# Side-chain replacements in a minibinder for a TusA family sulfurtransferase

The binder covers a largely helical surface of a TusA family sulfurtransferase from Micrococcales, where hydrophobic side chains lie among acidic residues and arginines.

Target sequence: MSAETPAGTEPSATGERVLLDNRRIPCAVGLIKAARTIADLESGTVLEIWSRDRFAPMEIPIWAERDGHLATALGRRGRWPTGYYVFEVVKDALPG

Starting binder, 63 residues: NEEESEEERERKIRMLRELIRERERFAEILREHEGDEDNAEAYRELQAFLRLLKRLLRRMQRQ

This is the structural model for those sequences.
Amino acid sequence: MSAETPAGTEPSATGERVLLDNRRIPCAVGLIKAARTIADLESGTVLEIWSRDRFAPMEIPIWAERDGHLATALGRRGRWPTGYYVFEVVKDALPG
Amino acid sequence: NEEESEEERERKIRMLRELIRERERFAEILREHEGDEDNAEAYRELQAFLRLLKRLLRRMQRQ
């Protein structure tokens, strides 16, 4: 089984880390891209997501829990009005 | 699992309703452009996710 790194972030030797930059992606398309990206990753890979979607703080945790991933909200980067949300979603890492 | 204030719960309910409405609009757009297999799959995925969101909304409103 192969992992790919579509976002151009270098993979880590002890756990892959992939960046998905959704800052310029329409809201609903962004979640679809996140779901399709993480489907191709190995369990334990960290998908870092950047988003300007005001729904991301609600939508990403809900989606991740449905699919058994562990989502952590890292807050916003940057200042208004160009700031964006950052999440780390670890594939298949949801406890229980 | 931290305790929520009633104000935070009501704010979450309001935002969840808005999210559902906007995703229903996007689902309708995808349906109208289903000629592409990728759009048809996206539509089905979005509908499944909408069912989850609506179930969550109902649960939050009953508490």

On the target, a loop presents Asp53, Arg54 and Phe55. One helical stretch supplies Met58, Glu59, Ile62, Trp63 and Arg66, and another includes Ala28, Val29, Leu31, Ile32 and Arg36. Two binder helices cover this patch.

All structures and binding effects here are computed, so experiments might show something different. Each mutant carries replacements in the binder and is compared with the working design, the best so far.

## M15K+E22V

M15K+E22V is predicted to weaken binding and is dropped. In helix 1, lysine keeps methionine's contacts with target Phe55 and Met58, and valine touches Phe55 as glutamate does. These unchanged partners leave the loss unexplained.

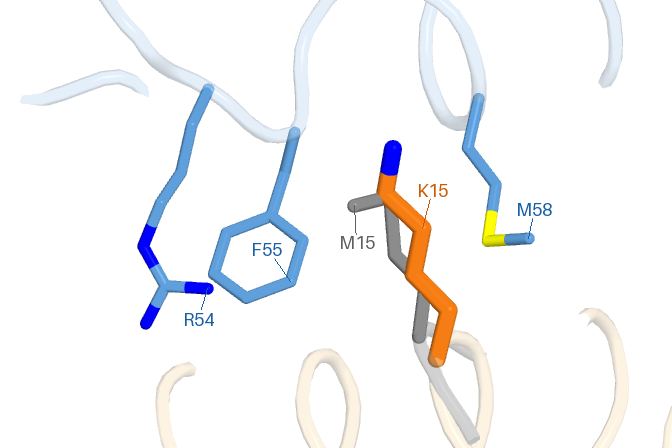
M15K beside target Arg54, Phe55 and Met58, with the old side chain gray, the new one orange and target residues blue. Only one of the repeated predictions is pictured each time, with dashes for its possible hydrogen bonds; the discussion ignores those that don't recur across predictions.

## E41R+F49W+L56H

Predicted affinity rises with E41R+F49W+L56H, which becomes the working design. In helix 2, Trp49 retains phenylalanine's packing against target Leu31, Glu59, Ile62 and Trp63, while its ring NH adds a hydrogen bond to Glu59. Binder Arg41 leans on target Arg36 despite their like charges, and His56 inherits leucine's contact with target Ile62. Binder Asp38 and Leu52 each lose a contact. The new hydrogen bond plausibly helps, but no replacement is tested alone.

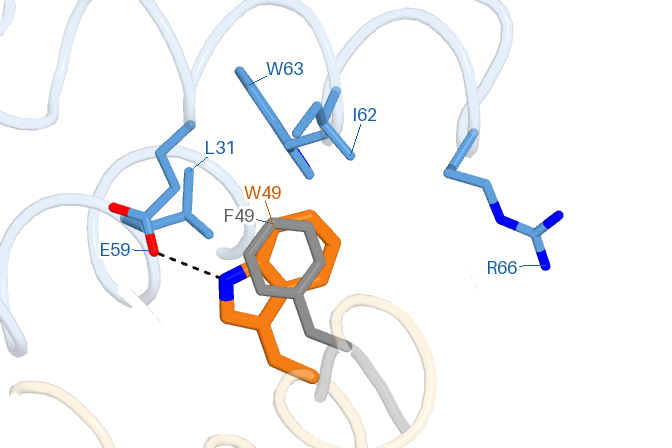
F49W among target Leu31, Glu59, Ile62, Trp63 and Arg66.

## E18F+R23Y+R55E

E18F+R23Y+R55E is expected to hurt badly and is discarded. In the working design, Glu18 forms a salt bridge with target Arg54, Arg23 pairs with target Asp53 and Glu59, and Arg55 sits near target Arg66. The mutant cannot be placed reliably, perhaps because uncharged rings cannot replace those bridges.

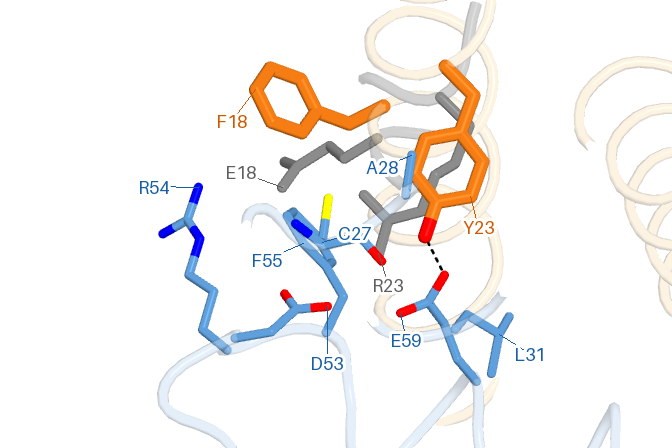
R23Y and E18F with target Ala28, Asp53, Arg54, Phe55 and Glu59.

## E18R+E22D+A42S

E18R+E22D+A42S is predicted to be harmless but offers no gain, so it is not kept. Binder position 18 loses its bridge to target Arg54, suggesting that this pairing is dispensable. Both helix 1 replacements still touch target Phe55, and serine, like alanine, only grazes target Ile32 and Arg36.

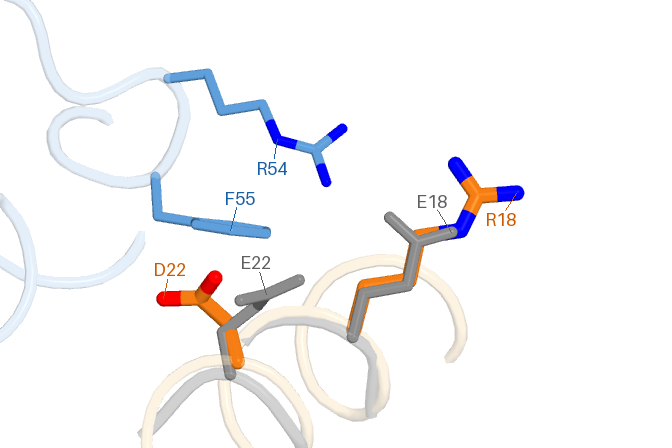
E18R and E22D beside target Arg54 and Phe55.

## E18I+R23W

With E18I+R23W, predicted affinity falls sharply, and the working design stands. The side chains bridging to target Asp53, Arg54 and Glu59 are again gone, and no trustworthy arrangement emerges. Since binder Glu18 appears replaceable, losing Arg23 is the likelier cause.

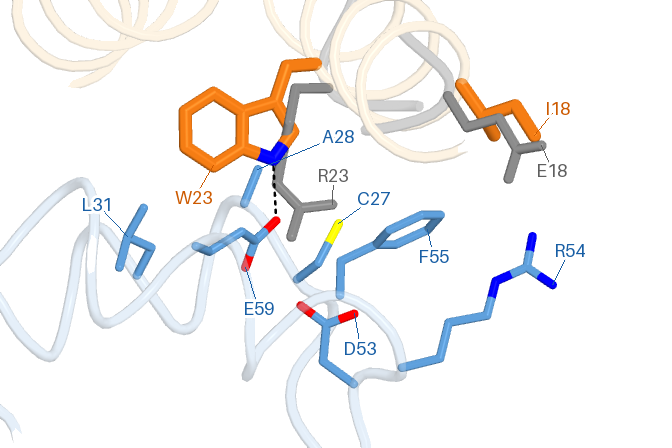
R23W and E18I with target Ala28, Asp53, Arg54, Phe55 and Glu59.

## L16A+L46V+L53F

L16A+L46V+L53F is predicted to be harmful and is set aside. Binder Ala16 still meets target Met58, and position 46 remains peripheral. Binder Phe53 now reaches target Glu59 as well as Ile62, while binder Trp49 loses both, including its hydrogen bond, and shifts toward target Ile32 and Ala35. The added ring may crowd the tryptophan out.

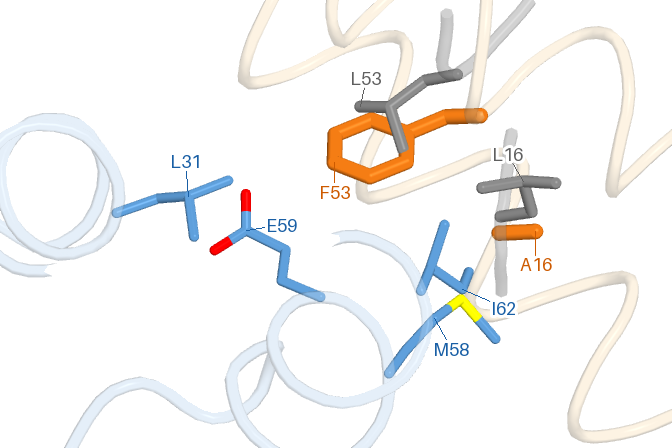
L53F and L16A near target Leu31, Met58, Glu59 and Ile62.

## R23K+L52I+L53I

R23K+L52I+L53I is expected to hurt and is not adopted. Lysine keeps the bridge to target Glu59 and adds a hydrogen bond to the backbone of target Ala28, but misses Asp53, which arginine's broader charged group reaches. Binder Ile52 stays against target Arg66, whereas Ile53 loses steady contact with target Ile62. Either loss could matter.

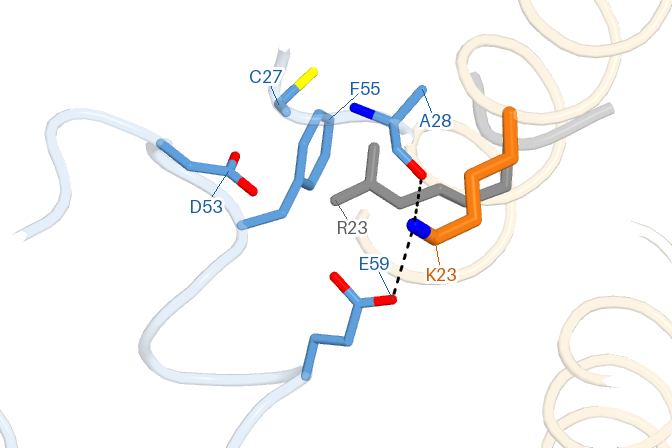
R23K with target Ala28, Asp53 and Glu59.

## E22D+L52H

E22D+L52H is predicted to strengthen binding, and both replacements join the working design. The shorter aspartate still rests on target Phe55, and histidine takes over leucine's contact with target Arg66, which binder Trp49 now also touches. A polar ring may suit that arginine better, although neither replacement can be credited separately.

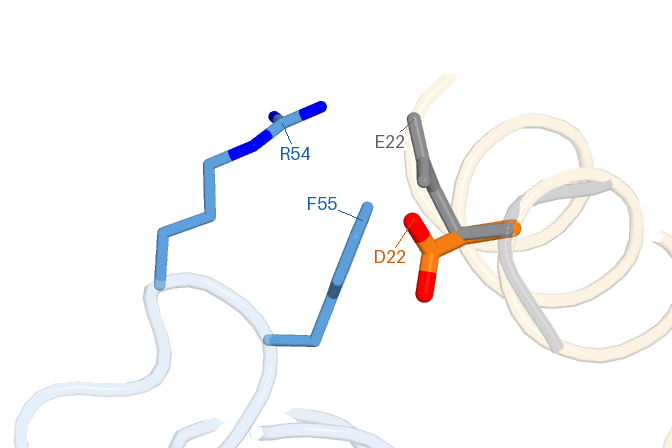
E22D next to target Arg54 and Phe55.

## F26Y+L46S

Predicted affinity falls with F26Y+L46S, so the pair is dropped. Tyrosine preserves phenylalanine's packing against target Ala28 and Val29, while serine gives up leucine's faint contact with target Ile32. The contacts reveal little, though hydroxyl groups may be unwelcome in these nonpolar surroundings.

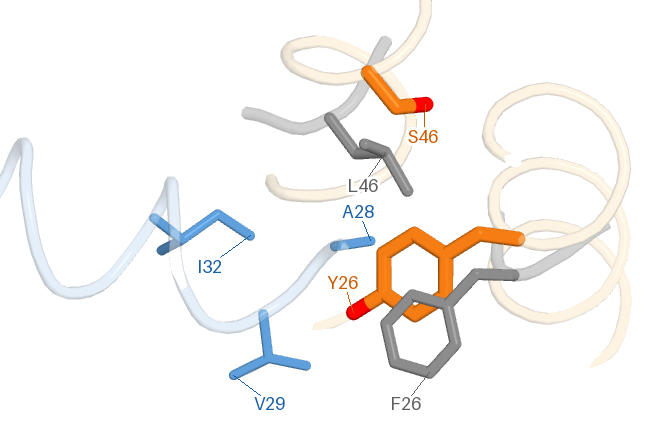
F26Y and L46S near target Ala28, Val29 and Ile32.

## E18T+A42N+L53Y

E18T+A42N+L53Y is predicted to be very harmful and is discarded. Threonine loses the bridge to target Arg54, while asparagine gains a hydrogen bond to target Arg36. Binder Tyr53 hydrogen-bonds to target Glu59, and binder Trp49 again loses its hold on target Glu59 and Ile62. This echoes L53F, suggesting that the rings compete for space.

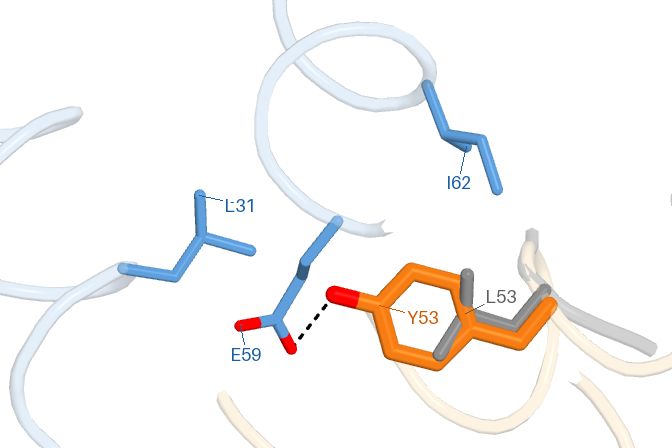
L53Y among target Leu31, Glu59 and Ile62.

## L16H+L46F+H52E

L16H+L46F+H52E is predicted to weaken binding greatly and goes no further. Glutamate gains a salt bridge to target Arg66, and phenylalanine reaches target Ala28. However, binder Lys12, Arg41 and Trp49 lose their packing against target Met58, Arg36 and Arg66, respectively. Putting polar histidine in leucine's place against target Met58 may also be costly.

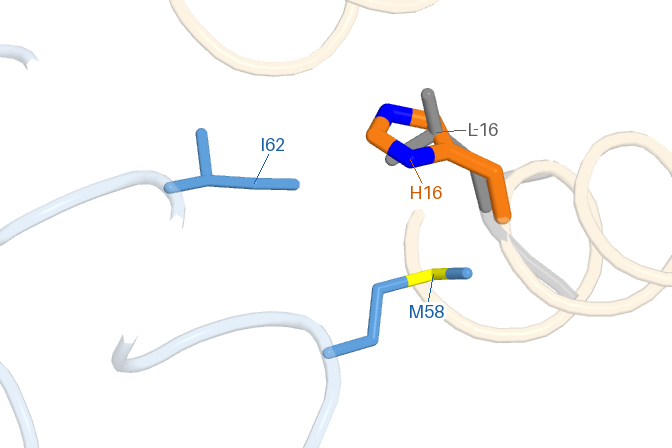
L16H beside target Met58 and Ile62.

## E10Q+K12R+M15R

Predicted affinity holds about level with E10Q+K12R+M15R, and the working design stays. Binder position 10 remains off the interface, and Arg12 keeps lysine's contact with target Met58. Binder Arg15 still lies across target Phe55 and Met58, and adds a hydrogen bond to the backbone of target Arg54, possibly offset by charge repulsion.

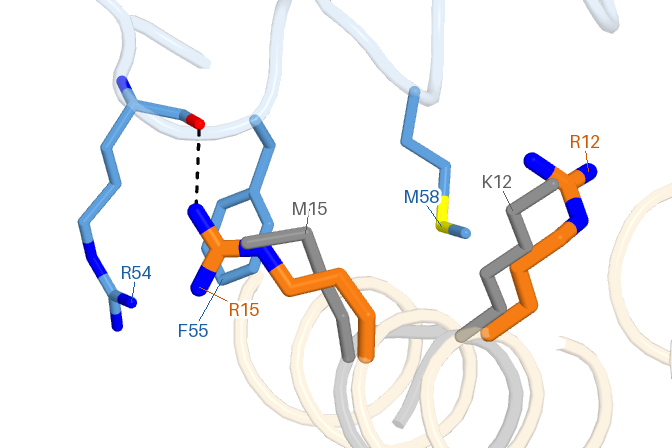
M15R and K12R with target Arg54, Phe55 and Met58.

## K12R+M15R+A42S

K12R+M15R+A42S is expected neither to help nor to hurt, and is not retained. The arginines behave as in the previous mutant. Serine adds a hydrogen bond to target Arg36, but binder Glu18 loses its bridge to target Arg54, so gains and losses may cancel.

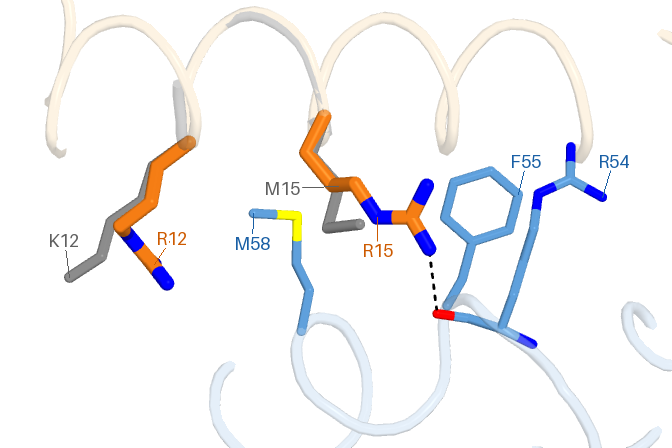
M15R and K12R beside target Arg54, Phe55 and Met58.

## L16P+F26Y

L16P+F26Y is predicted to be harmful and is left behind. Proline still touches target Met58, but binder Lys12 no longer does, and tyrosine extends its ring's contacts to target Pro26. Proline, lacking a backbone NH, may disturb helix 1, though F26Y also appears in an earlier losing mutant.

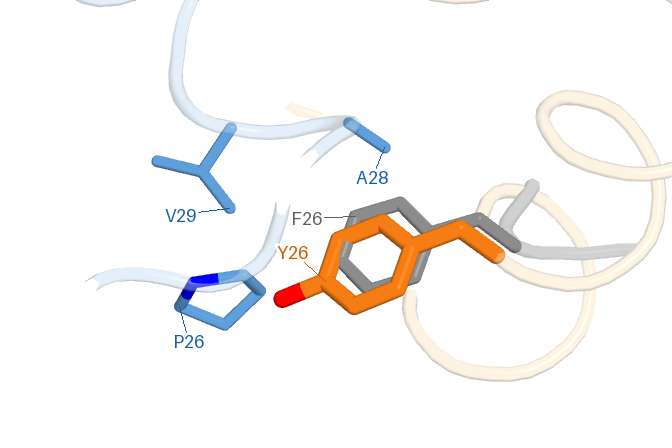
F26Y near target Pro26, Ala28 and Val29.

## K12R+L19M+H52N

K12R+L19M+H52N leaves predicted affinity essentially unchanged and is not carried forward. Arginine stays on target Met58, and flexible, nonpolar methionine matches leucine's contacts with target Phe55, Met58 and Glu59. Asparagine gains a hydrogen bond to target Arg66 as binder Trp49 loses touch with that residue, perhaps an even trade.

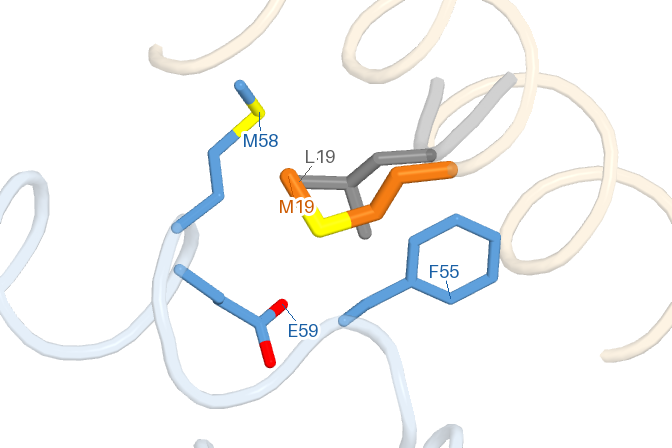
L19M among target Phe55, Met58 and Glu59.

## D22S+H56Y

D22S+H56Y is predicted to be harmless without being helpful, so the working design remains. Serine keeps the contact with target Phe55, and tyrosine the one with target Ile62. Binder position 22 apparently needs no charge, and position 56 has room for a larger ring.

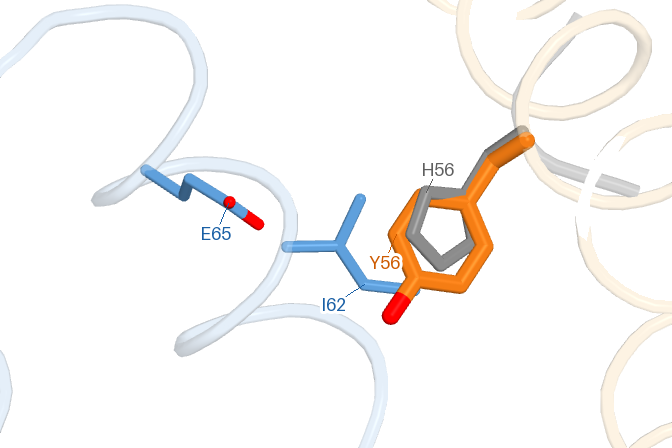
H56Y beside target Ile62 and Glu65.

## What this target wants from a binder

The best design overall carries E22D+E41R+F49W+L52H+L56H. It is predicted to bind more strongly than the start, with a confidently modelled interface.

Final sequence: NEEESEEERERKIRMLRELIRDRERFAEILREHEGDEDNARAYRELQAWLRHLKRHLRRMQRQ

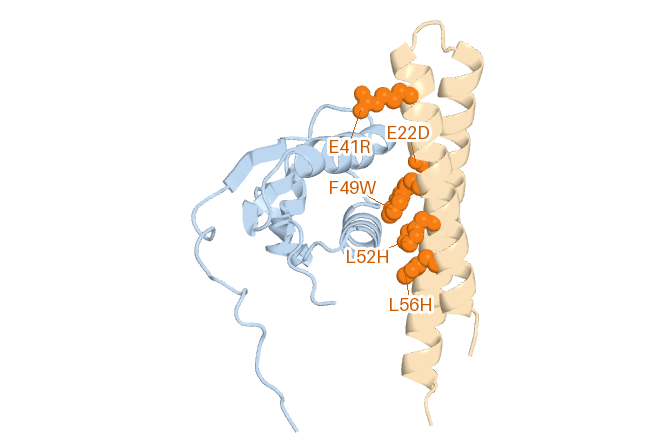
The final complex, with the target pale blue, the binder pale orange and side chains that differ from the start as orange spheres.

The predictions favor two apparent anchors, both inferred from combined replacements: binder Arg23, spanning target Asp53 and Glu59, and binder Trp49, packing among target Leu31, Ile62 and Trp63 while hydrogen-bonding to Glu59. Around them, they favor nonpolar binder side chains, with leucine at 16 and 53, leucine or methionine at 19, and phenylalanine at 26.

Small polar residues suit binder position 22, histidine or asparagine suits 52, and histidine or tyrosine fits 56, while 12, 15, 18 and 41 accept arginine. The predictions argue most consistently against aromatic rings at 23 or 53, and more tentatively against lysine at 23, histidine or proline at 16, tyrosine at 26 and replacing binder Leu46.